User: A phenylalanine wedged among prolines marks the C-terminal tail of my target, a DUF2188 domain-containing protein from Actinomycetes.

Its sequence is: MASDRTVYRVQPERGQWKLSRDEAKVQHFENKADAVAEGRKRARAEQPSQLVVHDHHGKIEGESTYLNDPFPPRG

The starting nanobody is: EVQLVESGGGLVQPGGSLRLSCAASGFTFSLNGMGWFRQAPGQEREFVAWINDDGEDTYYSDSAKGRFTISRDNAKNTVYLQMNSLKPEDTGVYFCAKRKPTAGSTRLFDSWGQGTQVTVSS

Predicted starting complex, target first:
Amino acid sequence: MASDRTVYRVQPERGQWKLSRDEAKVQHFENKADAVAEGRKRARAEQPSQLVVHDHHGKIEGESTYLNDPFPPRG
Amino acid sequence: EVQLVESGGGLVQPGGSLRLSCAASGFTFSLNGMGWFRQAPGQEREFVAWINDDGEDTYYSDSAKGRFTISRDNAKNTVYLQMNSLKPEDTGVYFCAKRKPTAGSTRLFDSWGQGTQVTVSS
């Protein structure tokens, strides 16, 4: 496995936004906000998980981590 | 470029309250979780609180639970830390922090503010 948690991604695809779970397609959306909202809902329900949001060029723009992800007291 | 600017620190008596603010810029604030850390002189920097990107999930250190509240306003690109029932051991420099946006497991924070001093003394 690439991670000890499920990874949802929102990525641009052919003028739409794809939501995926561990690289498997879940759904397409016309706008990014709806893809992000559905991704948060699914990731929050399937902890431990992460939502990774890509910009229109495919670069990672943001991420959210849900429960069981330790936060180090130092960097 | 990422910039984080903390404010709201000061001198307060034990039992008092302070509200810290962190103004953020240079990244998509609403898509990134934010945290607060603190460091007392001669001590290691320690985790205080964290808030998810949409504000629906928060996490606190044992020392902060029940006394501190982290919140955010995504319209103003600002994260807050409301500190109540302050104790001398809360004295230190408080830092706002942004996590490094990477896929998979990550524990790294890649941006820090300059900090704001909180002093709790009788």

How should I read the comparisons?

Model: Every gain, loss or tie is a computed estimate rather than a measurement, as is every structure. Each candidate is compared with the template, the best design so far. Numbering is sequential along each chain, not an antibody scheme.

User: What do T102V and R107H do in the binder's CDR3?

Model: The pair is computed to be favorable and becomes the template. The starting nanobody has no reliable placement, but now the V102 backbone hydrogen-bonds to target Q50, and H107 grazes the target's tail. Neither replacement can be credited alone.

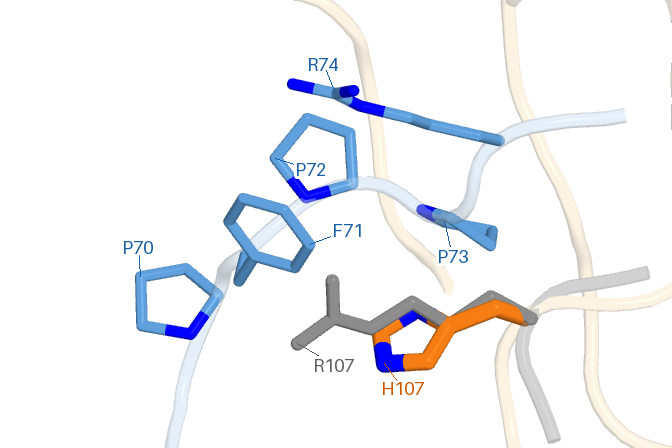
R107H beside target P70 to R74, with the old side chain gray, the new orange and target residues blue. The close-ups each come from a single predicted structure, whose polar contacts are dashed; the discussion ignores those that don't recur across predictions.

User: What about Y59M, R99Y and H107W?

Model: This candidate underperforms in silico, and its placement is uncertain. Binder Y59 and H107 make only glancing contacts in the template, whereas R99 forms a salt bridge with target E63 and a hydrogen bond to T65. Removing that arginine may be the costly part.

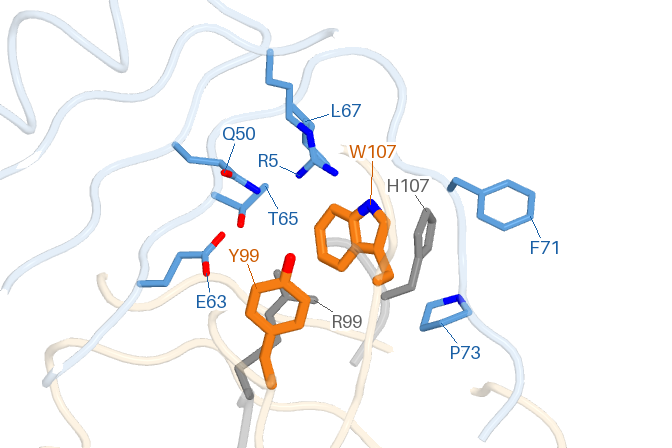
H107W and R99Y with target E63, T65, F71 and P73.

User: And P101F with H107L?

Model: The modelled interface improves greatly, so both carry forward. Binder P101 rests against target I60, G62 and E63, while F101 reaches V7, Q50 and V52 as well as E63. L107 settles against target T65, L67 and P73 and makes a backbone-to-backbone hydrogen bond with R74. Both plausibly help by covering nonpolar surface.

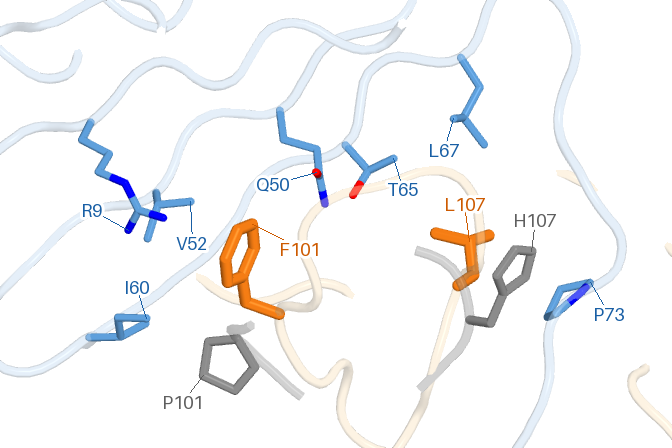
P101F and H107L with target Q50, V52, T65, L67 and P73.

User: How does G104N fare?

Model: It is computed to be neutral, and the template keeps glycine, which has no steady contact here. Asparagine only brushes target D4 and R5, while binder L107 loses touch with target L67.

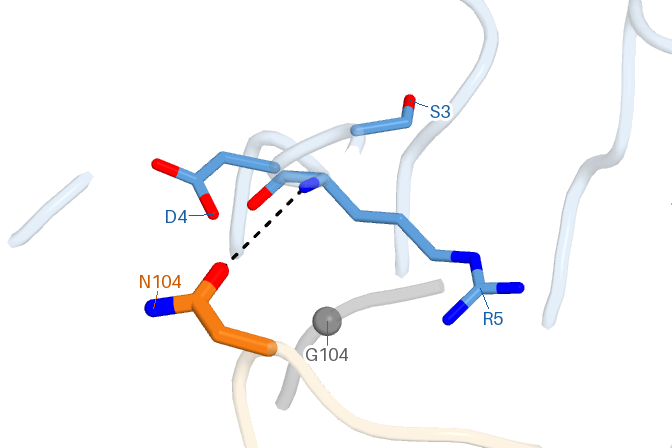
G104N near target S3, D4 and R5.

User: What happens with F101R?

Model: The modelled interface deteriorates sharply, leaving no dependable pose. The phenyl ring lies against target V7, Q50, V52 and E63. Arginine could in principle pair with the glutamate, but its charge probably suits the valines poorly.

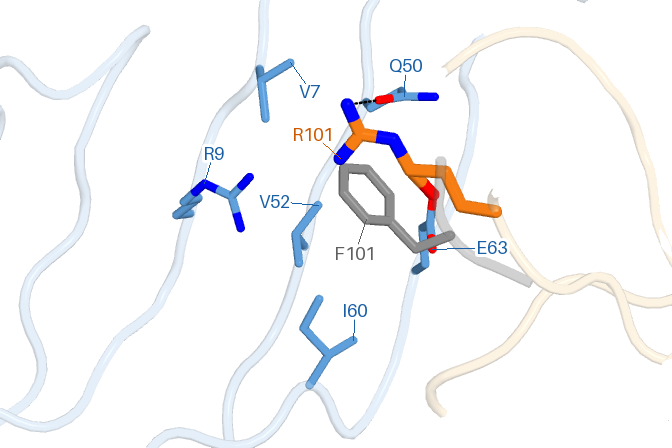
F101R among target V7, R9, Q50, V52, I60 and E63.

User: And S105P?

Model: It outperforms the template in silico and is kept. Serine merely skims target R5, whereas proline sits against F71, the tail's phenylalanine. The binder's G104 backbone also gains a hydrogen bond to target Q50. Proline pairs well with aromatic rings and may steady the loop too.

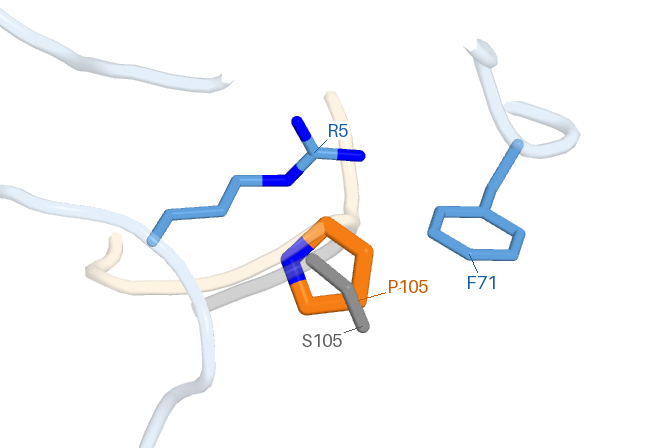
S105P with target R5 and F71.

User: What comes of W50A, D53N and A103Y?

Model: They are computed to be strongly unfavorable, with no trustworthy placement. In the template, W50 covers target T65 and L67, D53 pairs with target R40 and hydrogen-bonds to S64, and A103 grazes target V7 and Q50. Lost packing, lost charge or added bulk could each be responsible.

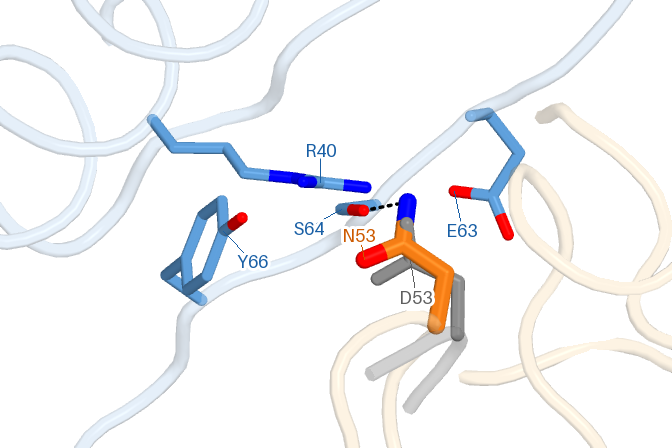
D53N with target R40, E63, S64 and Y66.

User: How about P105S with L107K?

Model: The candidate underperforms badly in silico, and the pose shifts. S105 trades contact with target F71 for a backbone hydrogen bond to Q50. K107 keeps none of leucine's hold on target T65, P73 and R74. Serine alone carries a smaller penalty, so the lysine probably adds to the damage.

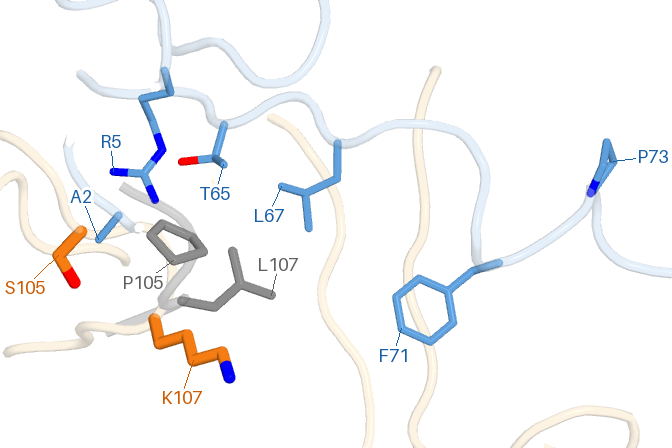
L107K and P105S with target T65, L67, F71 and P73.

User: And F101Y, P105S and F109W?

Model: The modelled interface deteriorates, again with a shifted pose. Y101 hydrogen-bonds to target R9 but leaves V7 and Q50. S105 gives up target F71, and W109 loses a backbone hydrogen bond with target R74. Undoing the proline might suffice to explain the decline.

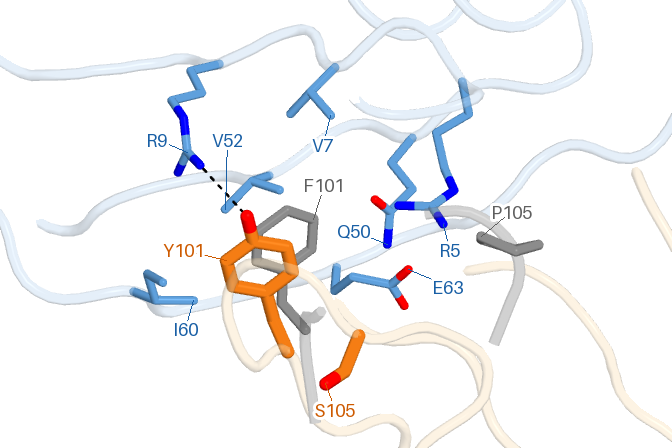
F101Y and P105S with target R5, R9, Q50 and V52.

User: What if F101Y comes with L107R?

Model: That pairing is computed to be highly unfavorable. The binder shifts, and Y101 again reaches target R9. R107 exchanges leucine's contacts for target F71 and comes close to target R5, where the two positive charges may repel.

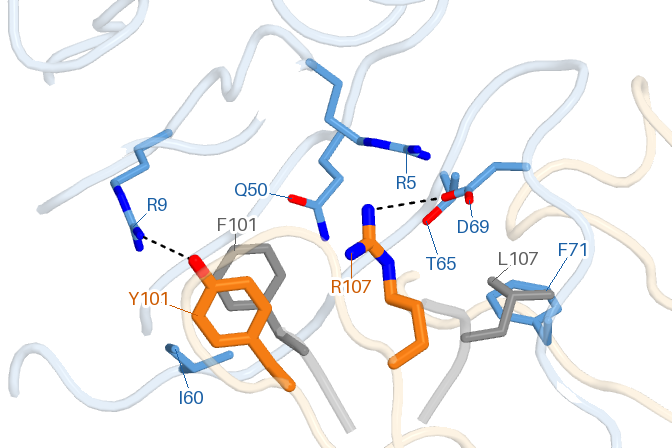
F101Y and L107R with target R5, R9, T65 and F71.

User: What do R99L, V102R and A103S give?

Model: They underperform by a wide margin in silico, and the placement becomes unreliable. Leucine cannot reproduce R99's polar links to target E63 and T65. The template's V102 backbone bond to target Q50 may suffer too, while A103 has little contact to lose.

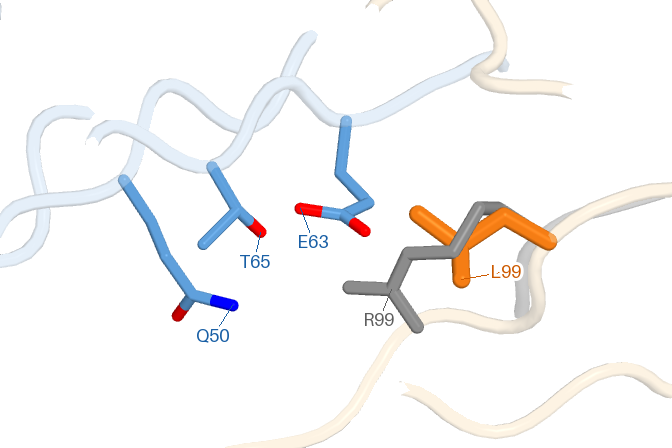
R99L with target Q50, E63 and T65.

User: And D53N with P105V?

Model: The modelled interface deteriorates severely, with no clear pose. Asparagine removes the charge that pairs with target R40, and valine removes the ring that meets target F71. Their effects cannot be separated.

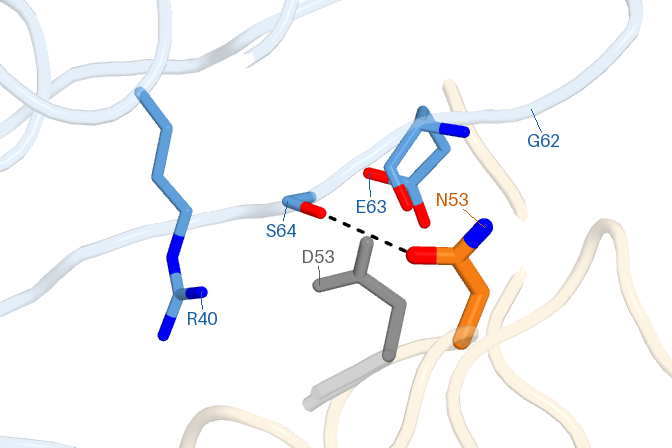
D53N with target R40, G62, E63 and S64.

User: How do D53S, Y59W and L108I compare?

Model: This candidate outperforms the template in silico and takes its place. S53 loses the salt bridge but hydrogen-bonds to target R40 and S64, and the binder's S30 backbone gains a bond to that arginine. W59 lies against target P70 as tyrosine does, while I108 has less contact with target R74 than leucine. The contacts do not single out a cause, but binder position 53 evidently can do without a charge.

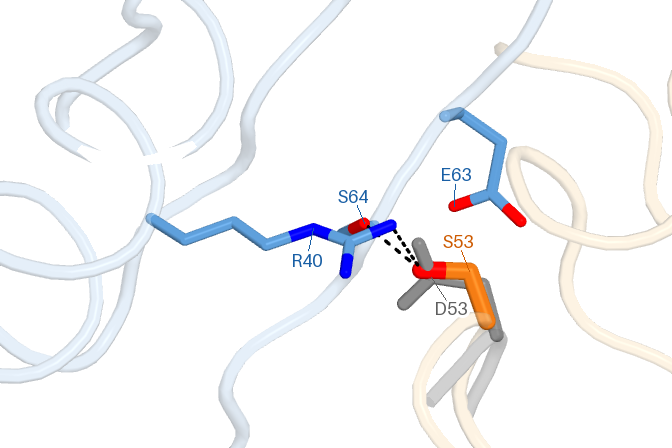
D53S with target R40, E63 and S64.

User: What about W59Y, R99Y and V102Y?

Model: The set is computed to be very unfavorable. Y59 extends from target P70 to F71 and P73, and Y102 swaps the backbone bond to target Q50 for contact with R5, T65 and L67. Y99 keeps a bond to target T65 but loses E63, and binder F101 slips off target Q50 and V52. Those losses seem to outweigh the new packing.

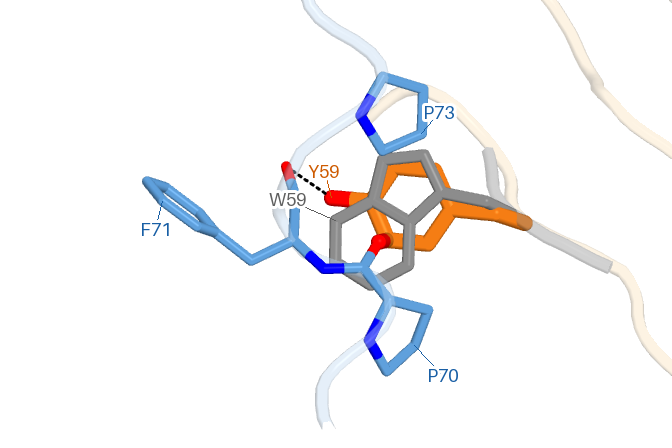
W59Y with target P70, F71 and P73.

User: And T28H, W59F and P105E?

Model: In silico, they underperform heavily. H28 still touches target E61 but lacks threonine's hydrogen bond, and F59 retains target P70. E105 abandons target F71 and only brushes R5, while binder T106 loses target R74. Losing the proline likely contributes.

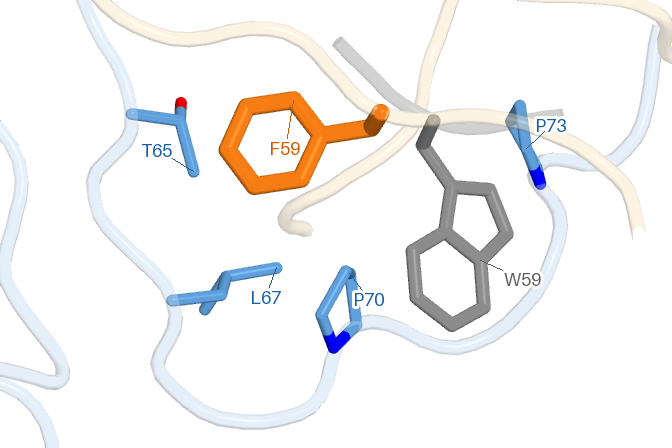
W59F with target T65, L67, P70 and P73.

User: What follows from L31K, D54Y and E56D?

Model: The modelled interface deteriorates greatly, and no placement is convincing. In the template, L31 nestles against target V53 and E61 and pairs backbones with E63, while D54 leans on target R40 and forms a salt bridge with R44. Charging the first position and neutralizing the second could both hurt. Binder E56 hardly reaches target R44.

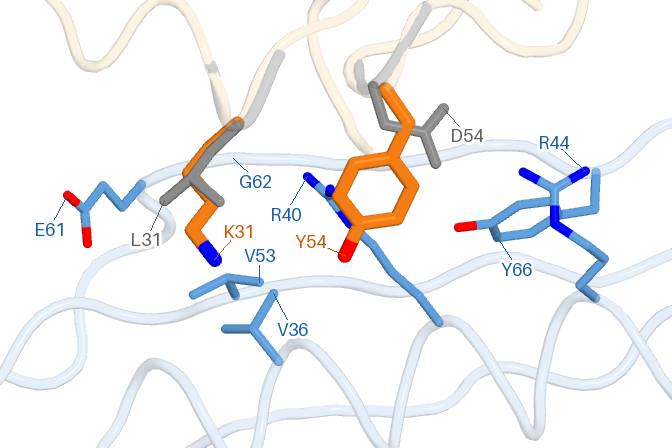
L31K and D54Y laid onto the template's pose, with target R40, R44, V53 and E61.

User: How about S30D, S53E and T106M?

Model: They are computed to be markedly unfavorable. E53 makes a salt bridge with target R40 and hydrogen bonds to S64 and Y66. However, D30 loses the backbone bond to that arginine, and M106 loosens contact with target R74. An added salt bridge does not guarantee a better prediction.

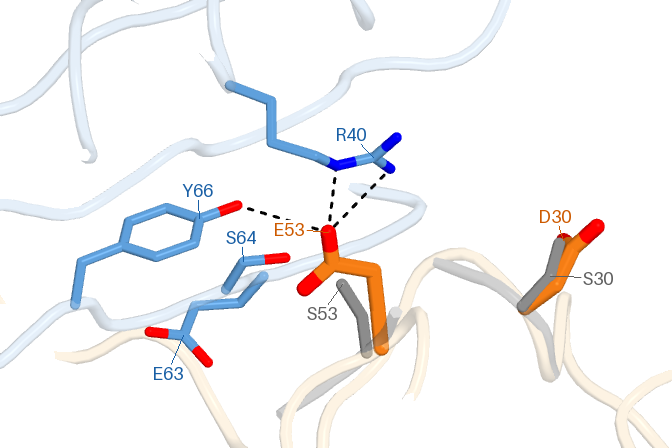
S53E and S30D with target R40, E63, S64 and Y66.

User: And R99K with F101R?

Model: This candidate underperforms drastically in silico and has no settled pose. F101R, already damaging alone in an earlier template, removes the ring from target Q50, V52, I60 and E63. Whether lysine could take over R99's bonds to target E63 and T65 remains open.

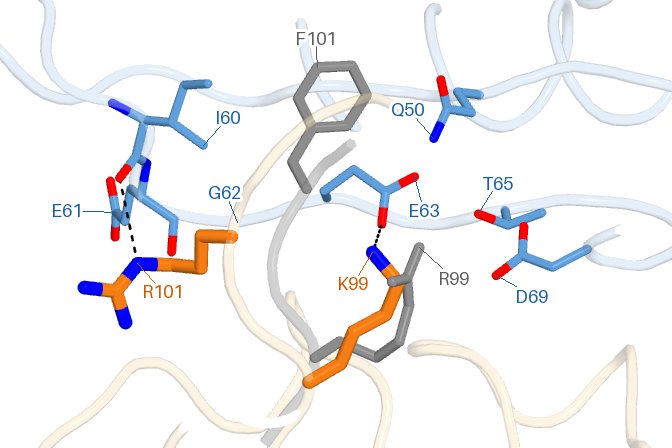
F101R and R99K with target Q50, I60, E63 and T65.

User: Which design is best overall?

Model: The template carrying D53S, Y59W, P101F, T102V, S105P, R107L and L108I. It far outperforms the start in silico, and its interface is confidently predicted.

Its sequence is: EVQLVESGGGLVQPGGSLRLSCAASGFTFSLNGMGWFRQAPGQEREFVAWINSDGEDTWYSDSAKGRFTISRDNAKNTVYLQMNSLKPEDTGVYFCAKRKFVAGPTLIFDSWGQGTQVTVSS

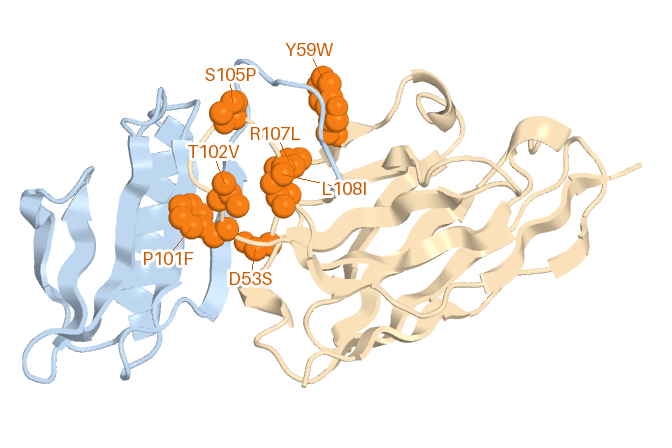
The final complex, target pale blue and binder pale orange, with side chains that differ from the start as orange spheres.

User: What does this target want from a binder?

Model: The predictions favor nonpolar CDR3 side chains: F101 against target V52 and I60, P105 against target F71, and L107 between target T65 and P73. Single replacements support the first two, while the rest is inferred from grouped replacements and contacts.

Around these, the models favor R99 pairing with target E63, a small hydrogen-bonding residue at 53 facing target R40 and S64, and acidic D54 and D57 beside target R44. Hydrophobic L31, W50 and W59 cover target V53, L67 and P70 respectively, and backbone hydrogen bonds reach target Q50, E63 and R74.

The predictions argue against positive charge at binder positions 101 and 107, against giving up P105 or R99, and against new contacts that come at the expense of this network.